Side-chain replacements in a minibinder against a Pseudomonas anti-anti-sigma factor

The starting design is an 82-residue minibinder that rests its second and third helices against the target, an anti-anti-sigma factor from Pseudomonas. All structures and outcomes here are computed, and none has been checked by experiment.

Target sequence: MIAAESQNGVTRMAVQGEMTIYTAAELAAAWRPWLANPQSWELDLTQVPEMDGAGLQLLLLAQRELSAAGVALSLLATSPAVEQVLELCRLNSHFQGQHRA

Starting design: SKMKQILGQLKQLRKEAKDMIPKVEDKHKKAFKDLKGYIEDFMPIVEGFIAEGNEEPKLIKFYQKTVRDYRAYLNKLIAAAQ

Predicted starting complex, target first:
Amino acid sequence: MIAAESQNGVTRMAVQGEMTIYTAAELAAAWRPWLANPQSWELDLTQVPEMDGAGLQLLLLAQRELSAAGVALSLLATSPAVEQVLELCRLNSHFQGQHRA
Amino acid sequence: SKMKQILGQLKQLRKEAKDMIPKVEDKHKKAFKDLKGYIEDFMPIVEGFIAEGNEEPKLIKFYQKTVRDYRAYLNKLIAAAQ
Repeated sequence: MIAAESQNGVTRMAVQGEMTIYTAAELAAAWRPWLANPQSWELDLTQVPEMDGAGLQLLLLAQRELSAAGVALSLLATSPAVEQVLELCRLNSHFQGQHRA
Repeated sequence: SKMKQILGQLKQLRKEAKDMIPKVEDKHKKAFKDLKGYIEDFMPIVEGFIAEGNEEPKLIKFYQKTVRDYRAYLNKLIAAAQ
């Protein structure tokens, strides 16, 4: 499930629930409207208790779509589960490196 | 290496997902296209680890689980589309 809003030219989005192959289609469908009129995304992933390879790929796909539109994806905060996946795949700064506040 | 085996399994899953797209009704095609895309986006990351010779056990375990989960999901999609 997601909660999203536009604020000052930025989409702030919170994801609640696992980001896995079993939830990927539902999450992708929920994200689609926000990719159609893209602004930069700021994601709050603190409420994501589990992430697998599909969840990671959804992040990478969203970032690629936003980058093609000239905007960015950044992670405001991550759960321990999300952080572990990012560290394991050497993506810790991948979403934050160009757009850190 | 185990990372090369993982890449081979991802390539097989990609091929199977791609091959299903023309075989299913239009309402089912998006799920297979999405799975194929997830696999394709993942492959350069795995290829990078292969080039580095990275075979760290936690990394192998993560990708082996990913392959198992993608296989299970593909089987679910196939069953639902028949």

On binder helix 2, Tyr38, Asp41 and Phe42 gather around target Gln57, while binder Phe49 and Glu52 meet target Arg90. On helix 3, Phe62 lies against target Asp52, Gly53, Val85, Leu88 and Cys89. Binder Asp69 sits near target Asp52, and binder Tyr70 and Tyr73 cover target Ile21. Each mutant is made from the working design, meaning the best so far, and compared with it.

1. Problem: Changing binder isoleucine 45 to methionine would impair recognition of the target. True? Solution: Not true; recognition is predicted to improve. On helix 2, Ile45 only grazes target Leu60, whereas Met45 settles against target Leu56 and Cys89. A flexible, unbranched chain probably reaches this nonpolar patch more easily. Elsewhere, binder Lys65 gains a salt bridge to target Glu50, and binder Asp41 trades its salt bridge with target Arg64 for a backbone hydrogen bond to target Gln57. Met45 is kept.

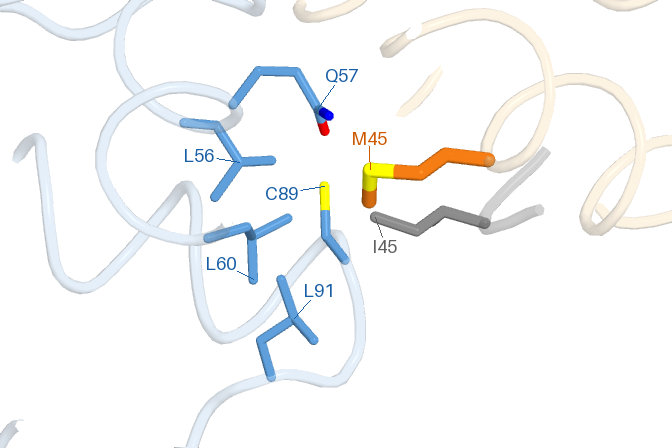
Isoleucine 45 (gray) to methionine (orange), with target Leu56, Gln57, Leu60, Cys89 and Leu91 in blue. The close-ups each come from a single predicted structure, whose polar contacts are dashed; only those that persist from model to model count as bonds in the text.

2. Problem: Is binder phenylalanine 49 to tryptophan a gain or a loss for binding, in your view? Solution: Seemingly a gain, as modelled. Phe49 on helix 2 now touches only target Cys89, and Trp49 extends to Arg90 as well. The broader ring may help in this setting by covering more surface. Trp49 joins the working design.

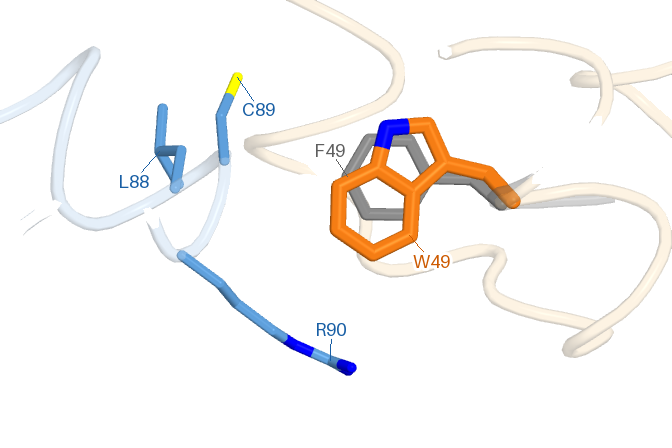
Phenylalanine 49 to tryptophan, with target Leu88, Cys89 and Arg90.

3. Problem: How does binder phenylalanine 62 to valine affect recognition of the target? Solution: Predicted recognition suffers greatly. From helix 3, Phe62 contacts target Asp52, Leu56, Val85 and Cys89, while Val62 merely brushes Leu88. Valine seems too short to fill the space, and a new contact between binder Tyr63 and target Cys89 does not compensate. Phe62 stays.

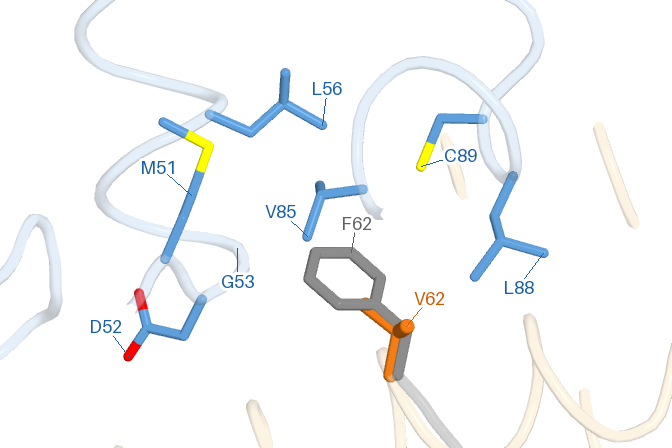
Phenylalanine 62 to valine, with target Asp52, Leu56, Val85, Leu88 and Cys89.

4. Problem: Is binding lower or higher after changing binder methionine 45 to tyrosine? Solution: Much lower, by prediction. Tyr45 leans on target Leu60 and gives up Leu56 and Cys89, suggesting that its rigid ring cannot follow methionine into that patch. Other contacts also disappear, including that of binder Tyr38 with target Ala54. Met45 stays.

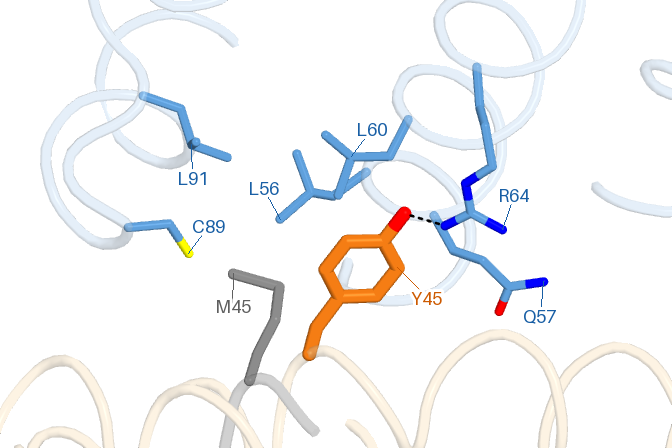
Methionine 45 to tyrosine, with target Leu56, Gln57, Leu60, Arg64 and Cys89.

5. Problem: Is binder aspartate 69 to histidine harmful or helpful? Solution: Helpful, the prediction suggests. Asp69 on helix 3 holds a negative charge near the acidic target residues Glu50 and Asp52. His69 preserves the contacts with target Tyr22 and Asp52 and adds a hydrogen bond to Asp52, probably relieving repulsion too. Binder Lys65 also gains a hydrogen bond to the backbone of target Met51. His69 is carried forward.

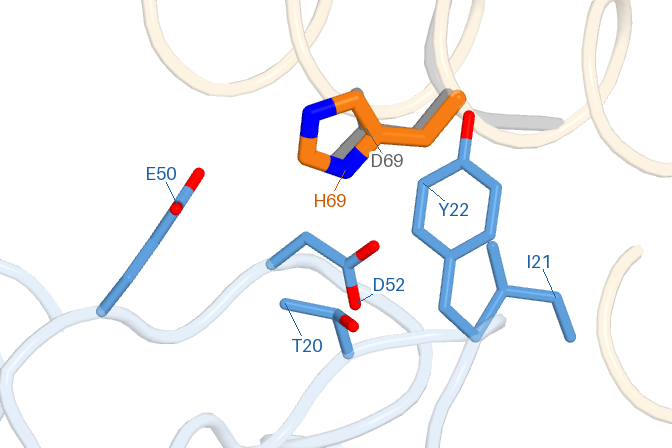
Aspartate 69 to histidine, with target Tyr22, Glu50 and Asp52.

6. Problem: Changing binder glutamate 52 to tryptophan would impair recognition. True? Solution: True, recognition is predicted to be impaired. Glu52 on helix 2 forms a salt bridge with target Arg90, whereas the uncharged Trp52 finds no lasting partner on the target. Losing the charge pair is the likely cost. Glu52 stays.

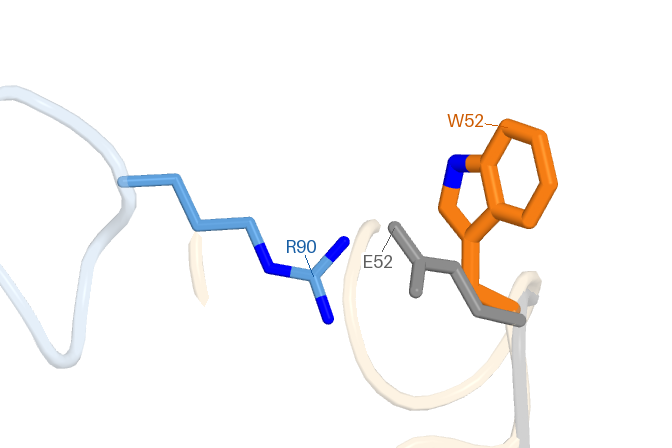
Glutamate 52 to tryptophan, with target Arg90.

7. Problem: Would you call binder methionine 45 to leucine a gain or a loss for binding? Solution: Seemingly a loss, as computed. Leu45 leaves target Leu56 and Cys89 and only skims Gln57 and Leu60. Leucine is nonpolar but branched, like isoleucine, so reach and shape appear to matter beyond hydrophobicity. The working design retains Met45.

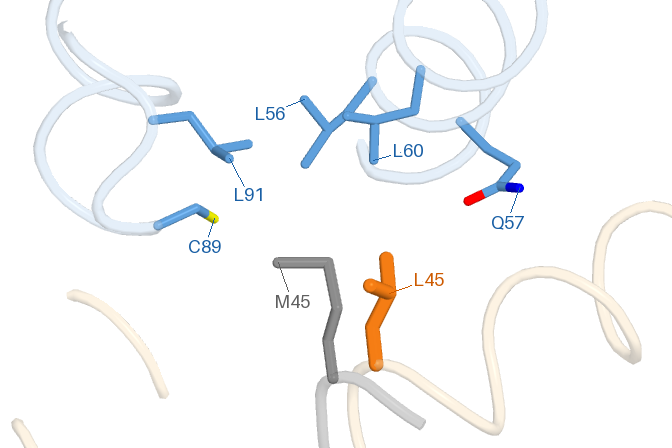
Methionine 45 to leucine, with target Leu56, Gln57, Leu60 and Cys89.

8. Problem: What does binder histidine 69 to glutamate do to recognition? Solution: Recognition suffers badly in the model. Glu69 still touches target Asp52 but loses the hydrogen bond to it and the contact with target Tyr22. It also returns negative charge to the vicinity of target Glu50 and Asp52, which supports repulsion as the drawback of both acids here. His69 stays.

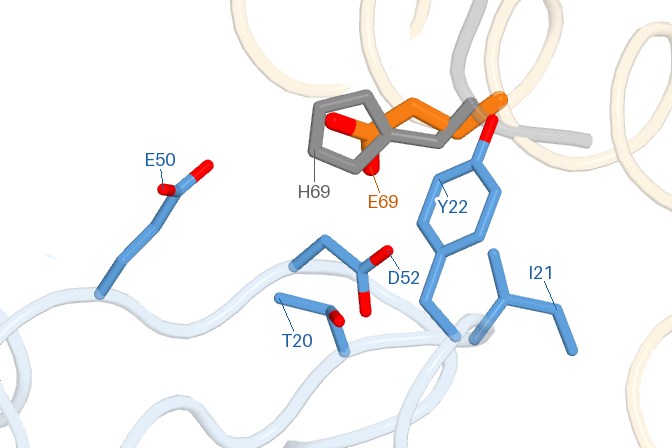
Histidine 69 to glutamate, with target Tyr22, Glu50 and Asp52.

9. Problem: Is binding lower or higher after changing binder tyrosine 38 to asparagine? Solution: Neither; predicted binding is essentially the same. Tyr38 on helix 2 touches target Ile21, Ala24, Ala54 and Leu58, of which Asn38 retains Ile21 and Ala54. Binder Lys65 and Tyr70 also lose hydrogen bonds to the target backbone. The contacts do not explain why this costs so little. Tyr38 stays.

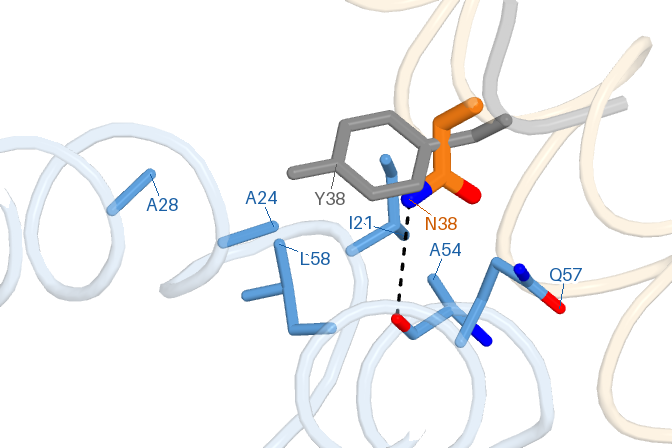
Tyrosine 38 to asparagine, with target Ile21, Ala24, Ala54 and Leu58.

10. Problem: Is binder alanine 72 to lysine harmful or helpful? Solution: Neither, according to the prediction. Ala72 on helix 3 scarcely reaches target Tyr22, while the longer Lys72 rests against it. The added contact may be offset by the cost of restraining a flexible chain. The replacement is not kept.

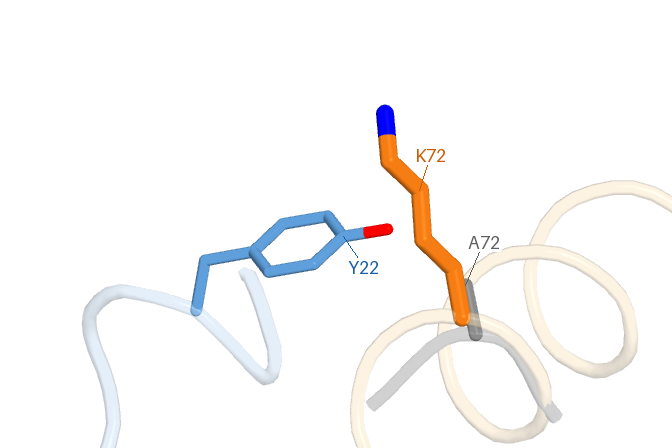
Alanine 72 to lysine, with target Tyr22.

11. Problem: Changing binder aspartate 41 to histidine would impair recognition. True? Solution: Not true; predicted recognition stays steady. Both helix 2 residues lie against target Gln57. His41 lacks the backbone hydrogen bond to it, but binder Tyr38 gains contact with that same glutamine, perhaps balancing the loss. Asp41 stays.

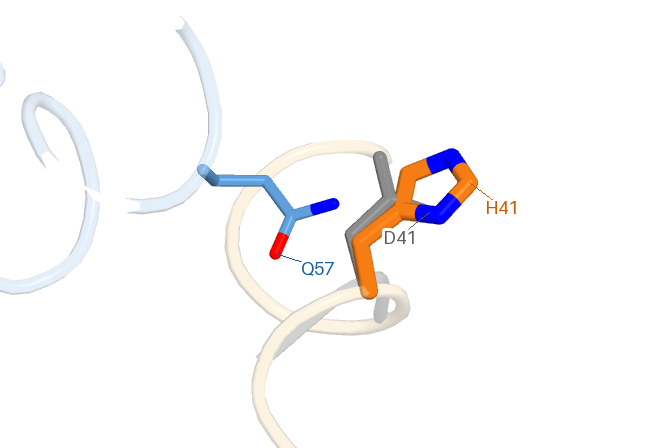
Aspartate 41 to histidine, with target Gln57.

12. Problem: Is binder phenylalanine 42 to aspartate a gain or a loss for binding, in your view? Solution: Seemingly a gain, by prediction. Phe42 on helix 2 rests on target Gly53 and Gln57. Asp42 still meets Gly53 and now hydrogen bonds to Gln57, whose amide probably prefers a polar partner to a ring. The mutant comes out ahead even though binder Phe62 loses touch with target Cys89. Asp42 joins the working design.

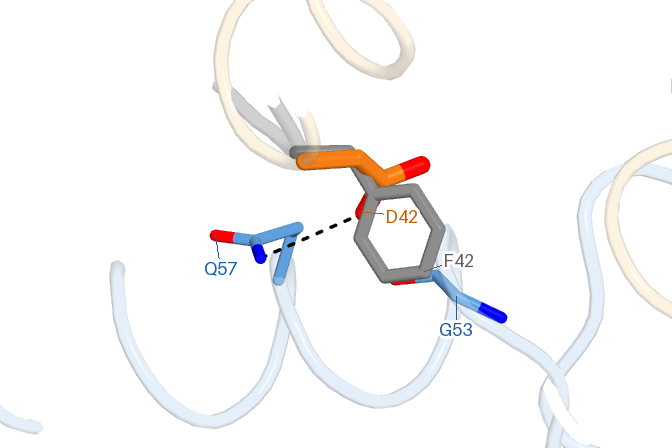
Phenylalanine 42 to aspartate, with target Gly53 and Gln57.

13. Problem: How does binder aspartate 41 to serine affect recognition? Solution: Modelled recognition looks essentially the same. Like histidine, Ser41 stays against target Gln57 without the backbone hydrogen bond, so neither that bond nor the negative charge seems essential. The replacement is set aside.

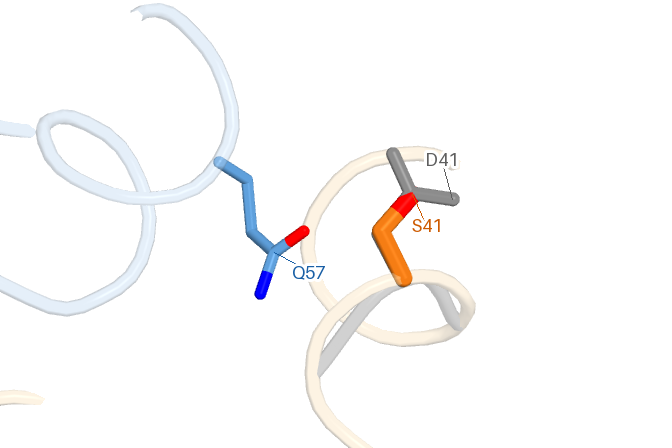
Aspartate 41 to serine, with target Gln57.

14. Problem: Is binding lower or higher after changing binder tryptophan 49 to phenylalanine? Solution: Neither; computed binding is about the same. Phe49 keeps target Cys89 and loses Arg90, reversing mutant 2 without a matching penalty. Tryptophan's advantage may depend on the rest of the interface, which has since changed, but the contacts leave this unresolved. Trp49 stays.

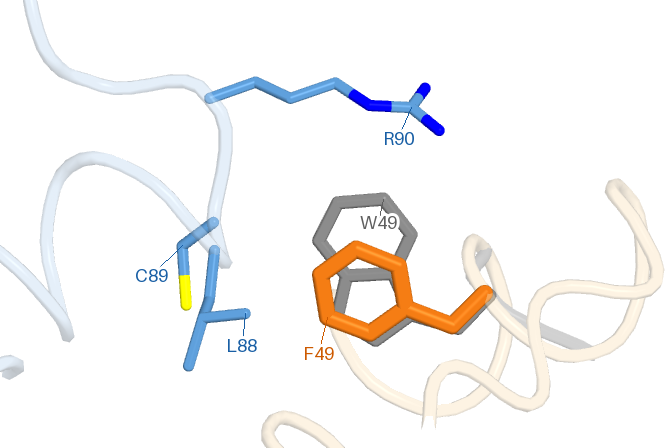
Tryptophan 49 to phenylalanine, with target Leu88, Cys89 and Arg90.

15. Problem: Is binder phenylalanine 62 to tryptophan harmful or helpful? Solution: Apparently neither, as modelled. Trp62 retains target Asp52, Gly53 and Val85, adds Cys89 and hydrogen bonds to the backbone of target Met51. Binder Asp42, Met45 and Trp49, however, lose target Gly53, Cys89 and Arg90 respectively, so gains and losses may cancel. Phe62 stays.

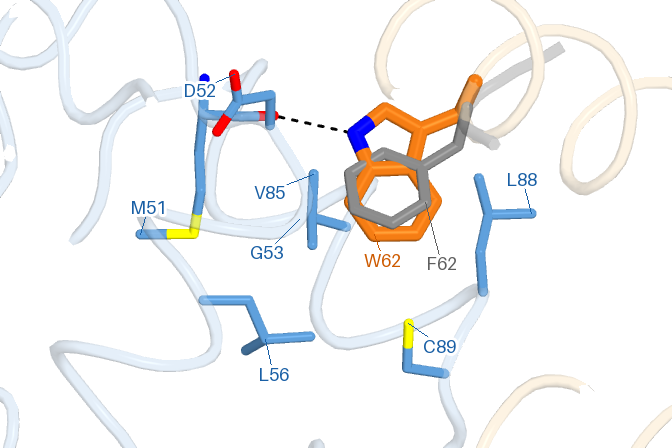
Phenylalanine 62 to tryptophan, with target Met51, Asp52, Gly53, Val85 and Cys89.

16. Problem: Changing binder tyrosine 73 to alanine would impair recognition. True? Solution: Not true; recognition is expected to hold steady. Tyr73 on helix 3 covers target Ile21 and Tyr22. Ala73 keeps only Ile21, but binder Ala72 takes up contact with target Tyr22, which may make the ring dispensable. The working design retains Tyr73.

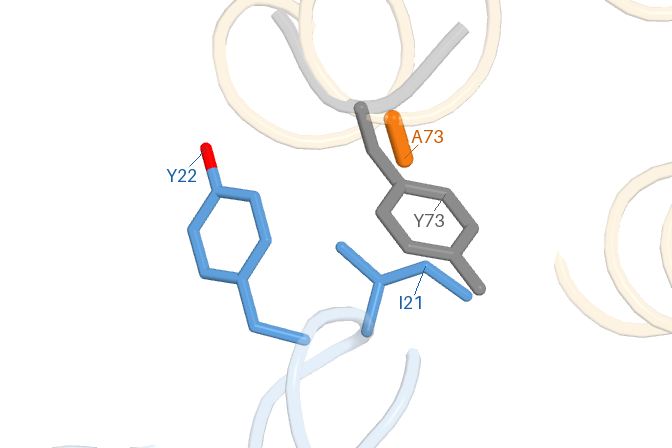
Tyrosine 73 to alanine, with target Ile21 and Tyr22.

17. Problem: Would you call binder phenylalanine 62 to histidine a gain or a loss for binding? Solution: Seemingly a wash, by prediction. His62 holds on to target Asp52 and Val85, though both it and binder Asp42 lose target Gly53. Taken with valine and tryptophan, this suggests that the site favors a sizeable ring and tolerates some polarity. Phe62 stays.

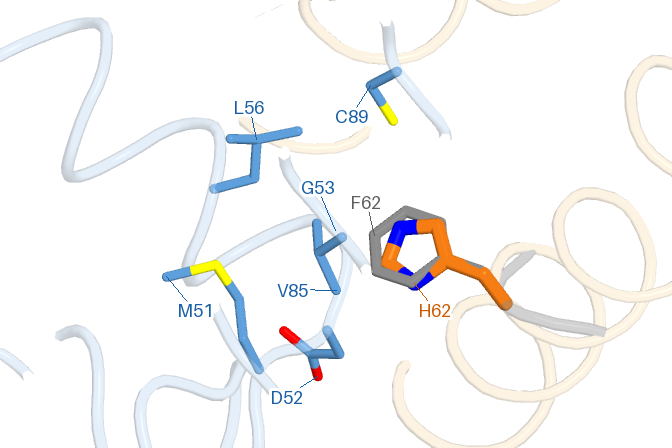
Phenylalanine 62 to histidine, with target Asp52, Gly53 and Val85.

The best design overall is mutant 12, which combines Asp42, Met45, Trp49 and His69. It ranks far above the start, and its interface is predicted with confidence.

Final design: SKMKQILGQLKQLRKEAKDMIPKVEDKHKKAFKDLKGYIEDDMPMVEGWIAEGNEEPKLIKFYQKTVRHYRAYLNKLIAAAQ

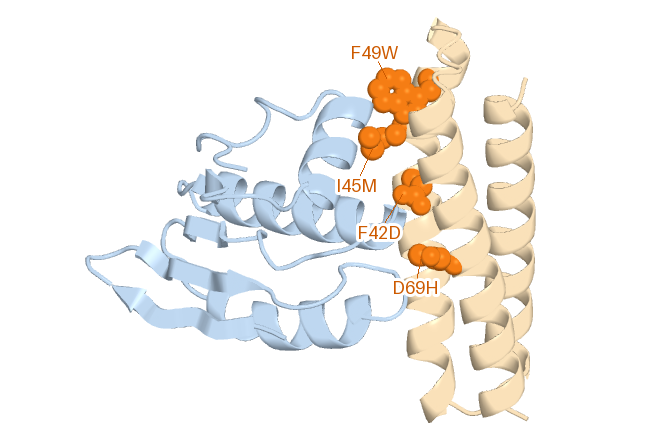
The final complex, with the target pale blue, the binder pale orange and side chains that differ from the start as orange spheres.

On binder helix 2, the predictions favor a flexible, nonpolar methionine at 45 reaching toward target Cys89, a hydrogen-bonding aspartate at 42 for target Gln57, and a glutamate at 52 to pair with target Arg90. Either aromatic tried at 49 serves, with tryptophan ahead in only one setting. On helix 3, they favor a ring at 62 against target Asp52 and Val85, and a hydrogen-bonding histidine at 69 beside target Glu50 and Asp52. Binder Lys65, Thr66 and Tyr70 hydrogen bond to the target backbone but are never varied, while positions 38, 41, 72 and 73 tolerate the replacements tried. The predictions argue against a branched side chain or tyrosine at binder position 45, a residue as small as valine at 62, giving up the salt bridge at 52, and negative charge at 69.